# Designing a minibinder for Clostridia riboflavin kinase

The site on this riboflavin kinase from Clostridia is made mostly of loops, where exposed backbone groups lie among hydrophobic and charged side chains. A small helical binder has to cover the greasy patches without stranding the polar groups that it shields from water. All structures and effects on binding here come from a prediction model, and none are measured.

Target sequence: MKEQFSFTGRVIEGHHLGHTLGFPTANIVVTPGERVPSFGVYAAWVTLPDGSRHAAVTNLGVRPTVEEAGALWVESYLLDFSGDLYGQELTVTLCHFLRPEQRFPSVEALRQAIAKNADEARALLLGEKETPASEDP

Starting binder, 79 residues: QPLTEEERKALAIFREAAPKYLAETKKNGEEPTKDGFMGFVYNYAVDTGKMKPKELLKQMALLLDEDLFKELMAEAKKQ

Here is the predicted structure of the unmutated complex.
């Protein structure tokens, strides 16, 4: 598959949950163009206004909400980034599908799932090997 | 309870798309999932002009849960 999908939008919900999850988060809400990929969780690149690019675990989906127009939610958890993303305009480029969206029984379960997906994303995007738990310091 | 026009239109689109989605997943050796189906339905509806993107996304968010997805897949397998 040669299609690569990118979404650009202004962060509406920033890192408020990121501190709890251990990853800075950036949520953008977009009206997609002509085509979309499968919904779910991806390894992705987040490009900031300064041109810098950061690996991320990104969820693509819809939400039953009070928002007026139906919209596509692009929620990114940035790896190895610190800083405030609220109000910034970001471009999220989806690279590798990782899994369908799941519900989790707790914030800790969600955090652990994202941490696992982060390891996968590093391997795929940065060429880093997945780290066996027993070998890392 | 009577369905709104938008709900009827969305459900019809879901039912039209379901057998096509199953055929595509079978061709590709993939298991059907709700998330995959949502993307497929969006593309199908936009490609055919059957519904505006914003309205379709809204109806998918409101109507297309795991239970409906499973029902649609079961119906599509039976014809």
């Amino acid at each position: 598959m040669k299609e690569q999908f990118s979404f650009t939008g202004r962060v509406i919900e920033g890192h408020h949950l990121g501190h709890t999850l251990g990853f800075p988060t950036a949520n953008i809400v977009v009206t997609p163009g002509e085509r979309v990929p499968s919904f779910g969780v991806y390894a992705a690149w987040v490009t900031l206004p300064d041109g810098s690019r950061h690996a991320a675990v990104t969820n693509l989906g819809v939400r039953p909400t009070v928002e007026e127009a139906g919209a596509l939610w692009v929620e990114s958890y940035l790896l190895d980034f610190s800083g405030d993303l609220y109000g910034q305009e970001l471009t999220v480029t989806l690279c590798h599908f990782l899994r369908p969206e799941q519900r989790f029984p707790s914030v800790e379960a969600l955090r652990q799932a994202i941490a696992k997906n982060a390891d996968e994303a590093r391997a795929l995007l940065l060429g880093e090997k997945e780290t066996p738990a027993s070998e890392d310091p | 309870q009577p369905l709104t026009e938008e709900e009827r239109k969305a459900l019809a689109i879901f039912r039209e798309a379901a057998p096509k989605y199953l055929a595509e997943t079978k061709k590709n050796g993939e298991e059907p999932t709700k998330d995959g189906f949502m993307g497929f339905v969006y593309n199908y509806a936009v490609d055919t002009g059957k519904m505006k993107p914003k309205e379709l996304l809204k109806q998918m968010a409101l109507l297309l849960d795991e239970d409906l997805f499973k029902e649609l897949m079961a119906e599509a397998k039976k014809q």

The binder meets the target through helices 2 and 3. Each variant is built on and compared with the template, the best design so far. Mutations always refer to the binder.

## 1. Thr33Ser + Ala61Val

Thr33Ser + Ala61Val underperforms the starting design in silico. Loop position 33 has no steady contact either way. On helix 3, Val61 keeps alanine's contacts with target Val62 and Pro64 but loses Arg63, and binder Leu57 leaves target Val62. The branched valine may fit poorly, though it is not tested alone.

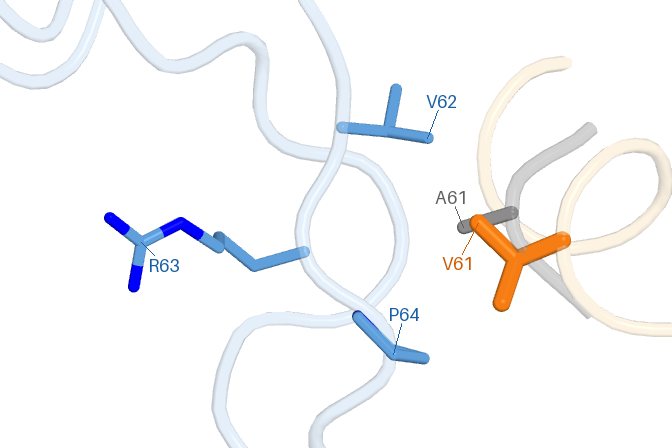
Ala61Val beside target Val62, Arg63 and Pro64, with the old side chain gray, the new one orange and target residues blue. In every panel, a dashed line is a polar contact in that particular model; the text counts only contacts that most of the models share.

## 2. Gly39Ser

Gly39Ser is expected to be a stronger binder. Glycine on helix 2 only grazes the target, whereas serine rests against target Ser38 and Phe39 and hydrogen-bonds to the Phe39 backbone. Some neighboring hydrogen bonds are lost, but a small hydroxyl side chain seems to suit this exposed backbone. The variant becomes the template.

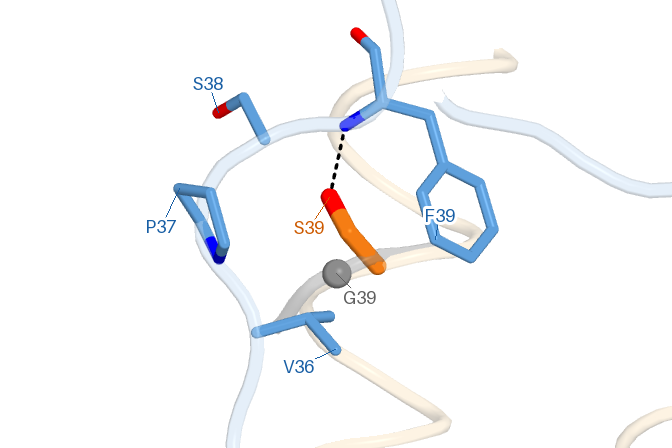
Gly39Ser with target Val36, Pro37, Ser38 and Phe39.

## 3. Lys54Leu

With Lys54Leu, predicted affinity falls sharply. Lysine on helix 3 lies against target Pro32 and Gly70, while leucine touches Thr31 instead. Binder Asp35 and Tyr42 also lose backbone hydrogen bonds to target Glu101 and Gly33, although Tyr42 gains one to Pro32. The cost may come from this wider shift.

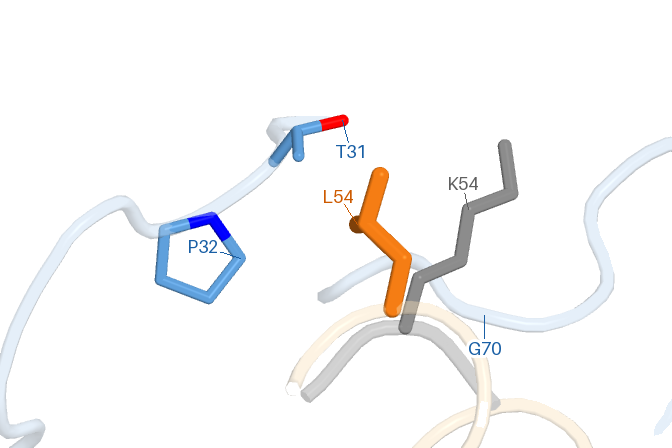
Lys54Leu with target Thr31, Pro32 and Gly70.

## 4. Asn43Asp + Asp47Gln

Asn43Asp + Asp47Gln is much less likely to bind, by the model. On helix 2, Asn43 hydrogen-bonds to the target Val36 backbone and Asp47 forms a salt bridge with target Arg35. Neither replacement holds a steady contact, so two polar anchors go at once and their shares cannot be separated.

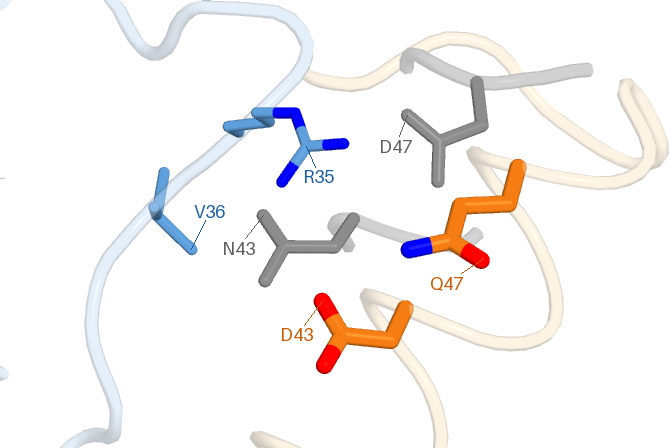
Asn43Asp + Asp47Gln with target Arg35 and Val36.

## 5. Met38Gln + Met60Ile

Met38Gln + Met60Ile outperforms the template in silico. Gln38 leans on target Phe39 as methionine does, and position 60 makes no steady contact before or after. Further along helix 3, Ala61 gains target Ala69, and binder Leu62 gains Thr65 and Val66. The helix may sit better as a result, and both mutations carry forward.

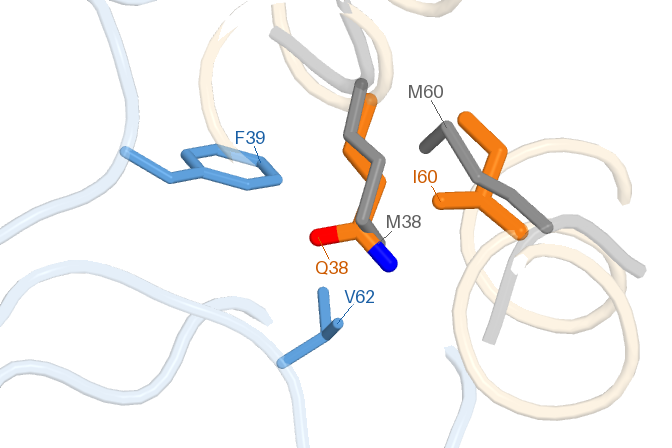
Met38Gln + Met60Ile with target Phe39 and Val62.

## 6. Leu62Lys

Leu62Lys leaves predicted affinity about level, and the template stays. Lysine gives up leucine's contacts with target Thr65, Val66 and Ala69, which suggests that this patch of packing contributes little.

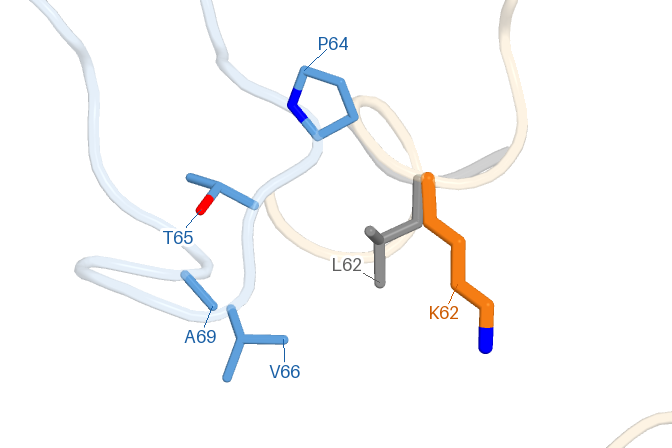
Leu62Lys with target Pro64, Thr65, Val66 and Ala69.

## 7. Asp35Leu + Ala61Arg

Asp35Leu + Ala61Arg is expected to be a far weaker binder, and the model cannot place it with confidence. Leucine removes the side chain's ability to hydrogen-bond near target Glu101, and arginine adds bulk where alanine meets target Val62 and Ala69. Without a reliable structure, either explanation is conjecture.

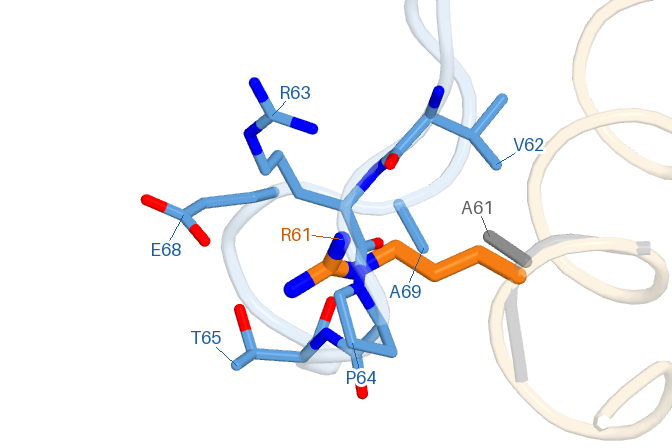
Ala61Arg, laid onto the template's pose, with target Val62, Arg63, Pro64, Thr65, Glu68 and Ala69.

## 8. Asp35Ser + Leu56Met

Predicted affinity rises with Asp35Ser + Leu56Met. Asp35 on helix 2 hydrogen-bonds to the target Glu101 backbone but brings a negative charge close to that acidic side chain. Serine keeps the bond and the contact with target Phe39, and now nestles against Glu101. Relief of repulsion is a plausible cause, although Met56, with no steady contact, could help indirectly. This is the new template.

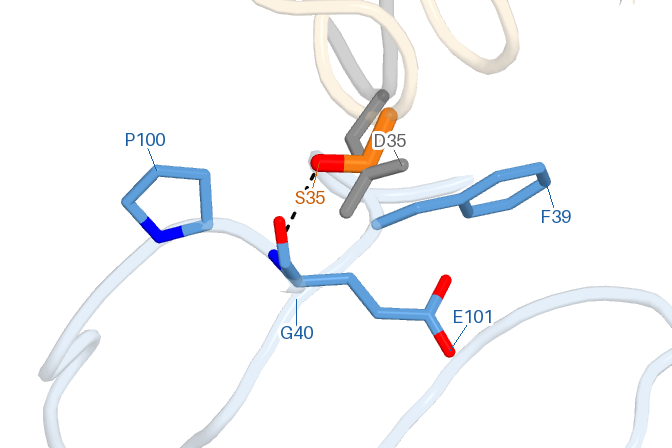
Asp35Ser with target Phe39, Gly40, Pro100 and Glu101.

## 9. Tyr42Leu

Tyr42Leu performs on par with the template in silico and is not kept. Leucine on helix 2 still touches target Val36 but loses Pro32 and the hydrogen bond to the Gly33 backbone. Binder Pro53 picks up contacts with both, perhaps compensating.

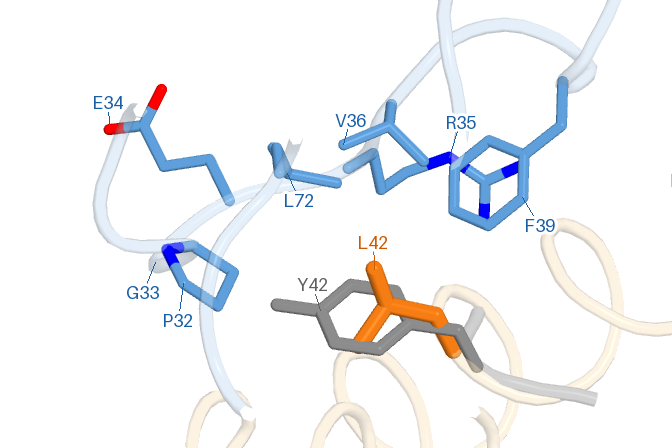
Tyr42Leu with target Pro32, Gly33, Glu34, Arg35, Val36, Phe39 and Leu72.

## 10. Tyr42Phe + Ala61Arg

The model finds Tyr42Phe + Ala61Arg less likely to bind. Phenylalanine keeps the ring contacts without the hydrogen bond, a loss that variant 9 tolerates. Arg61 reaches target Arg63, Pro64 and the Val66 backbone, while binder Leu62 loses Val66 and Ala69. Arginine is the likelier cause, perhaps through its bulk despite the new contacts.

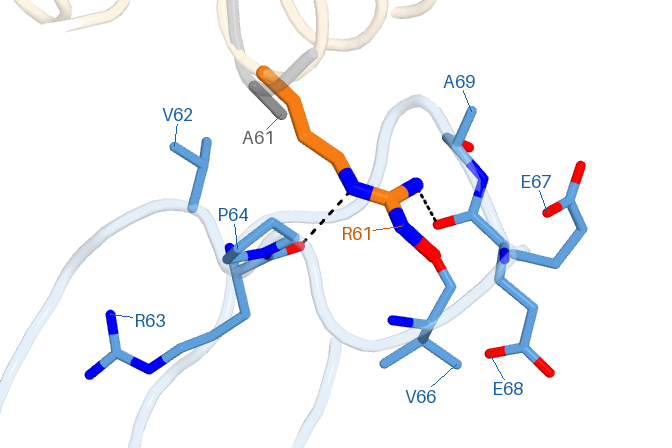
Ala61Arg with target Val62, Arg63, Pro64, Val66, Glu67, Glu68 and Ala69.

## 11. Lys54Leu

On this template, Lys54Leu makes little difference to predicted affinity and is set aside. Either side chain touches target Gly70, and the other contacts hold. The large drop in variant 3 therefore seems to depend on the surrounding design.

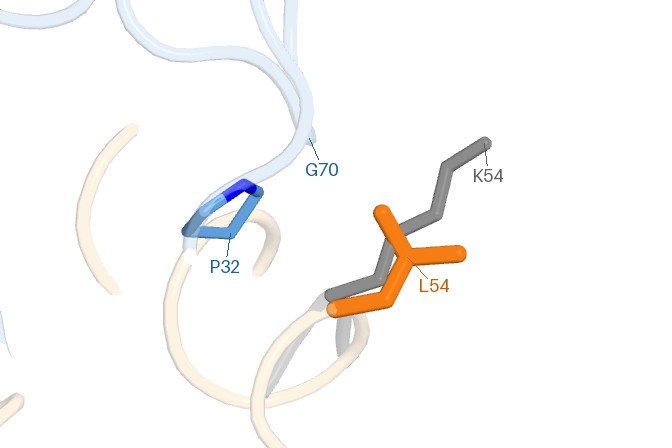
Lys54Leu with target Pro32 and Gly70.

## 12. Tyr42Leu + Asp47Asn

Tyr42Leu + Asp47Asn is expected to bind more weakly. Leu42 alone is neutral on this template, which points to Asn47 or the combination. Asp47 now only brushes target Glu34 and Arg35, and asparagine brushes Glu34 alone. The contacts explain little, though a loose attraction to Arg35 may be lost.

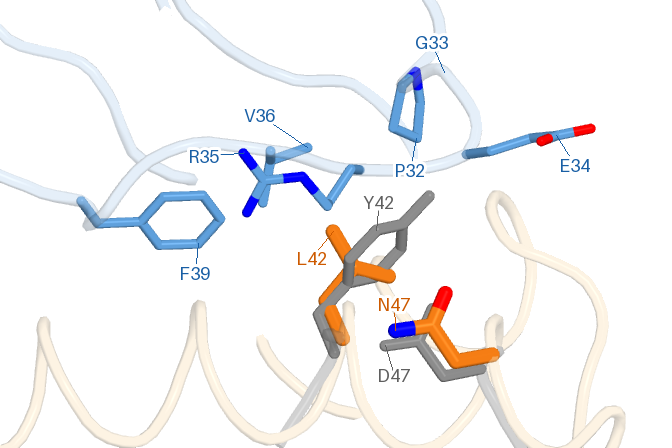
Tyr42Leu + Asp47Asn with target Pro32, Gly33, Glu34, Arg35, Val36 and Phe39.

## 13. Lys58Glu

Lys58Glu is about as likely to bind as the template, by the model, and is not adopted. Glutamate on helix 3 keeps the contact with target Ala69 and adds Gly70. Beside these small, uncharged residues, the sign of the charge appears unimportant.

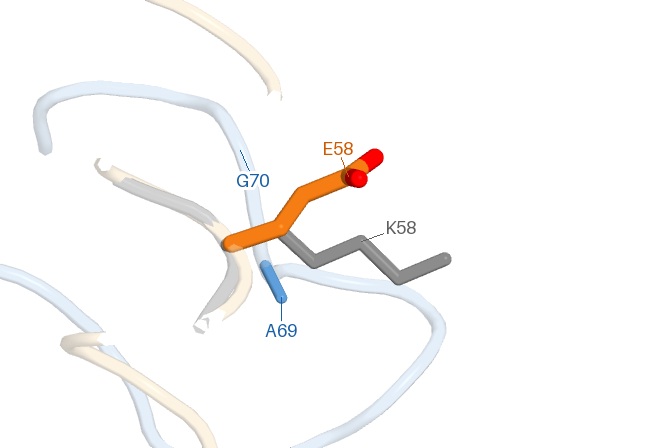
Lys58Glu with target Ala69 and Gly70.

## 14. Asn43Gln + Leu57Phe

Asn43Gln + Leu57Phe underperforms by a wide margin in silico. Gln43 keeps the hydrogen bond to the target Val36 backbone and adds one to Glu34. Phe57 touches the same largely hydrophobic cluster as leucine, while binder Lys54 loses target Gly70. These contacts do not account for the drop, but either larger side chain could strain a close fit.

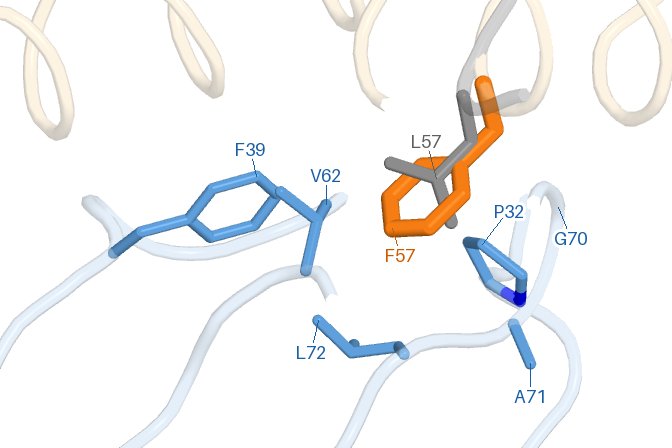
Leu57Phe with target Pro32, Phe39, Val62, Gly70, Ala71 and Leu72.

## 15. Ser39Ala + Leu62Ile

Predicted affinity falls with Ser39Ala + Leu62Ile. Alanine still touches target Ser38 and Phe39 but loses the backbone hydrogen bond, and Ile62 holds no steady contact. Since variant 6 sheds the same position 62 contacts at little cost, the missing hydroxyl is the likelier cause.

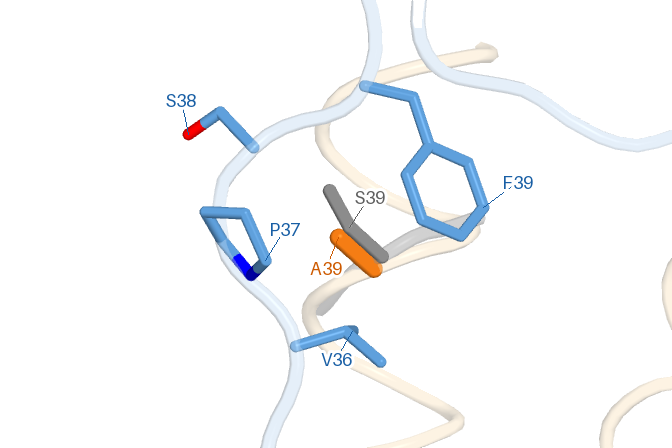
Ser39Ala with target Val36, Pro37, Ser38 and Phe39.

## 16. Tyr42Ala + Leu62Ile

Tyr42Ala + Leu62Ile is expected to bind about as well as the template, which stays. Ala42 merely skims target Val36, and Ile62 again loses leucine's contacts. Both original side chains appear dispensable, which strengthens the case against Ala39 in variant 15.

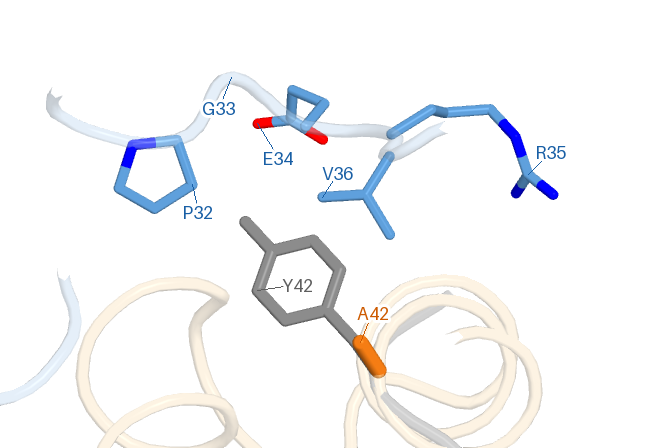
Tyr42Ala with target Pro32, Gly33, Glu34, Arg35 and Val36.

## 17. Tyr42Thr + Asn43Tyr

Tyr42Thr + Asn43Tyr is far less likely to bind, by the model, and yields no dependable complex. Position 42 has tolerated smaller residues, so suspicion falls on Tyr43. Its ring may not fit where asparagine bonds to the target Val36 backbone.

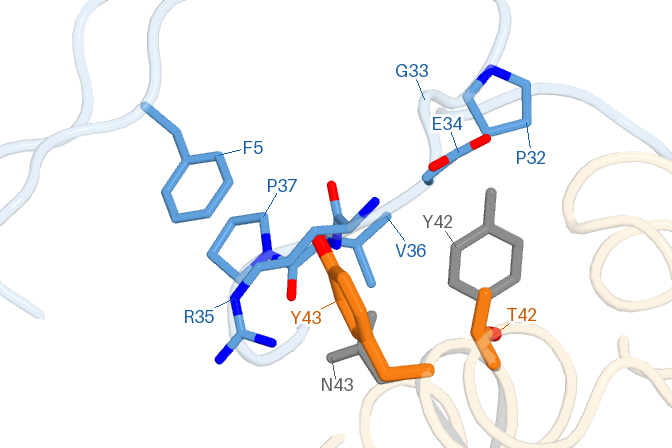
Tyr42Thr + Asn43Tyr, laid onto the template's pose, with target Phe5, Pro32, Gly33, Glu34, Arg35, Val36 and Pro37.

## 18. Thr33Ser

Thr33Ser matches the template in silico and is not retained. Both residues touch target Pro100, so the methyl group seems unnecessary. This hints that Val61 drives the loss in variant 1, although the templates differ.

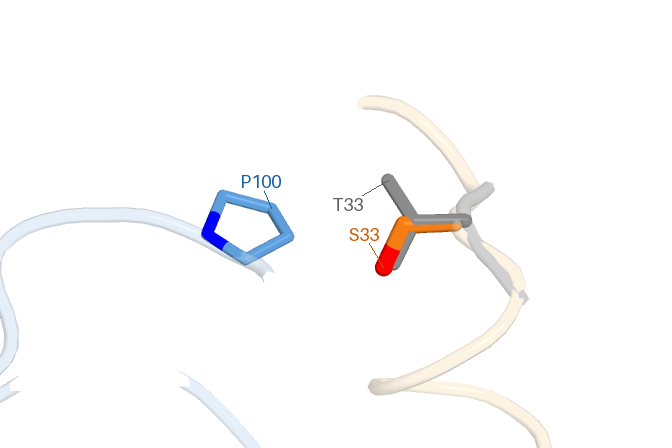
Thr33Ser with target Pro100.

## 19. Asn43Glu + Lys54Tyr

Asn43Glu + Lys54Tyr is expected to be a weaker binder. Glu43 hydrogen-bonds to the target Val36 backbone and lies against Arg35 and Val36, while Tyr54 keeps the contact with target Gly70. No lost contact explains the decline. Position 54 tolerates leucine on this template, so the longer, charged Glu43 is a tentative suspect.

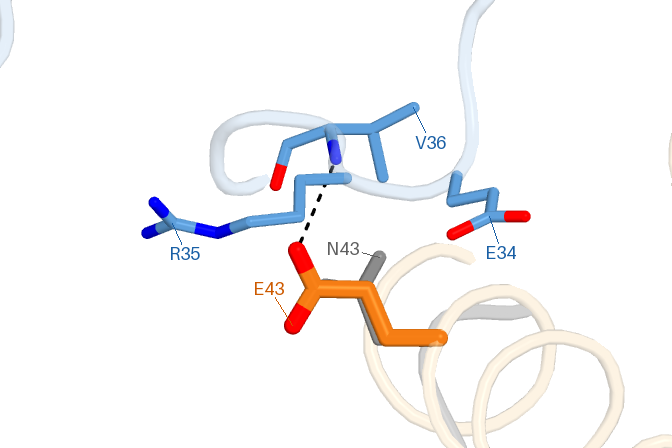
Asn43Glu with target Glu34, Arg35 and Val36.

## The final design

Variant 8 is the best overall, carrying Asp35Ser + Met38Gln + Gly39Ser + Leu56Met + Met60Ile. It far outperforms the start in silico, with a confidently modelled interface.

Final sequence: QPLTEEERKALAIFREAAPKYLAETKKNGEEPTKSGFQSFVYNYAVDTGKMKPKEMLKQIALLLDEDLFKELMAEAKKQ

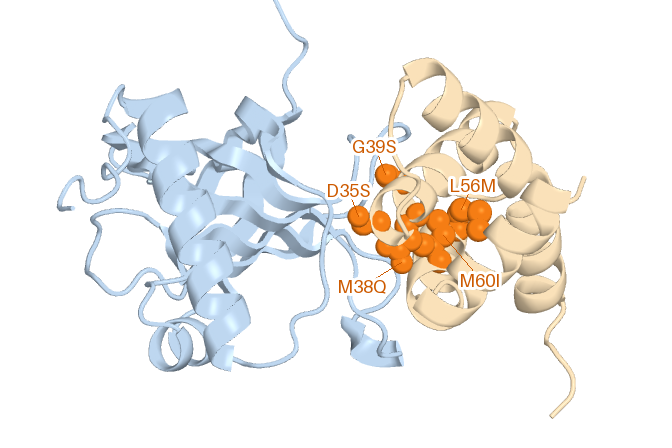
The final complex, with the target pale blue, the binder pale orange and side chains that differ from the start as orange spheres.

## What this target wants

The predictions favor compact polar side chains on helix 2 that hydrogen-bond to target backbone: Ser35 to Glu101, Ser39 to Phe39 and Asn43 to Val36. Every variant replacing Asn43 fares worse, though each carries a second mutation. Asp47, near target Arg35, also seems worth keeping.

On helix 3, the model favors Leu57 in the cluster around target Phe39, Val62 and Leu72, and a small Ala61 against target Val62 and Ala69. Binder positions 33, 42, 58 and 62 tolerate some change, while position 54 depends on context.

The predictions suggest avoiding negative charge beside target Glu101, loss of the hydroxyl at binder position 39, and larger side chains at positions 43, 57 and 61, even when they add contacts.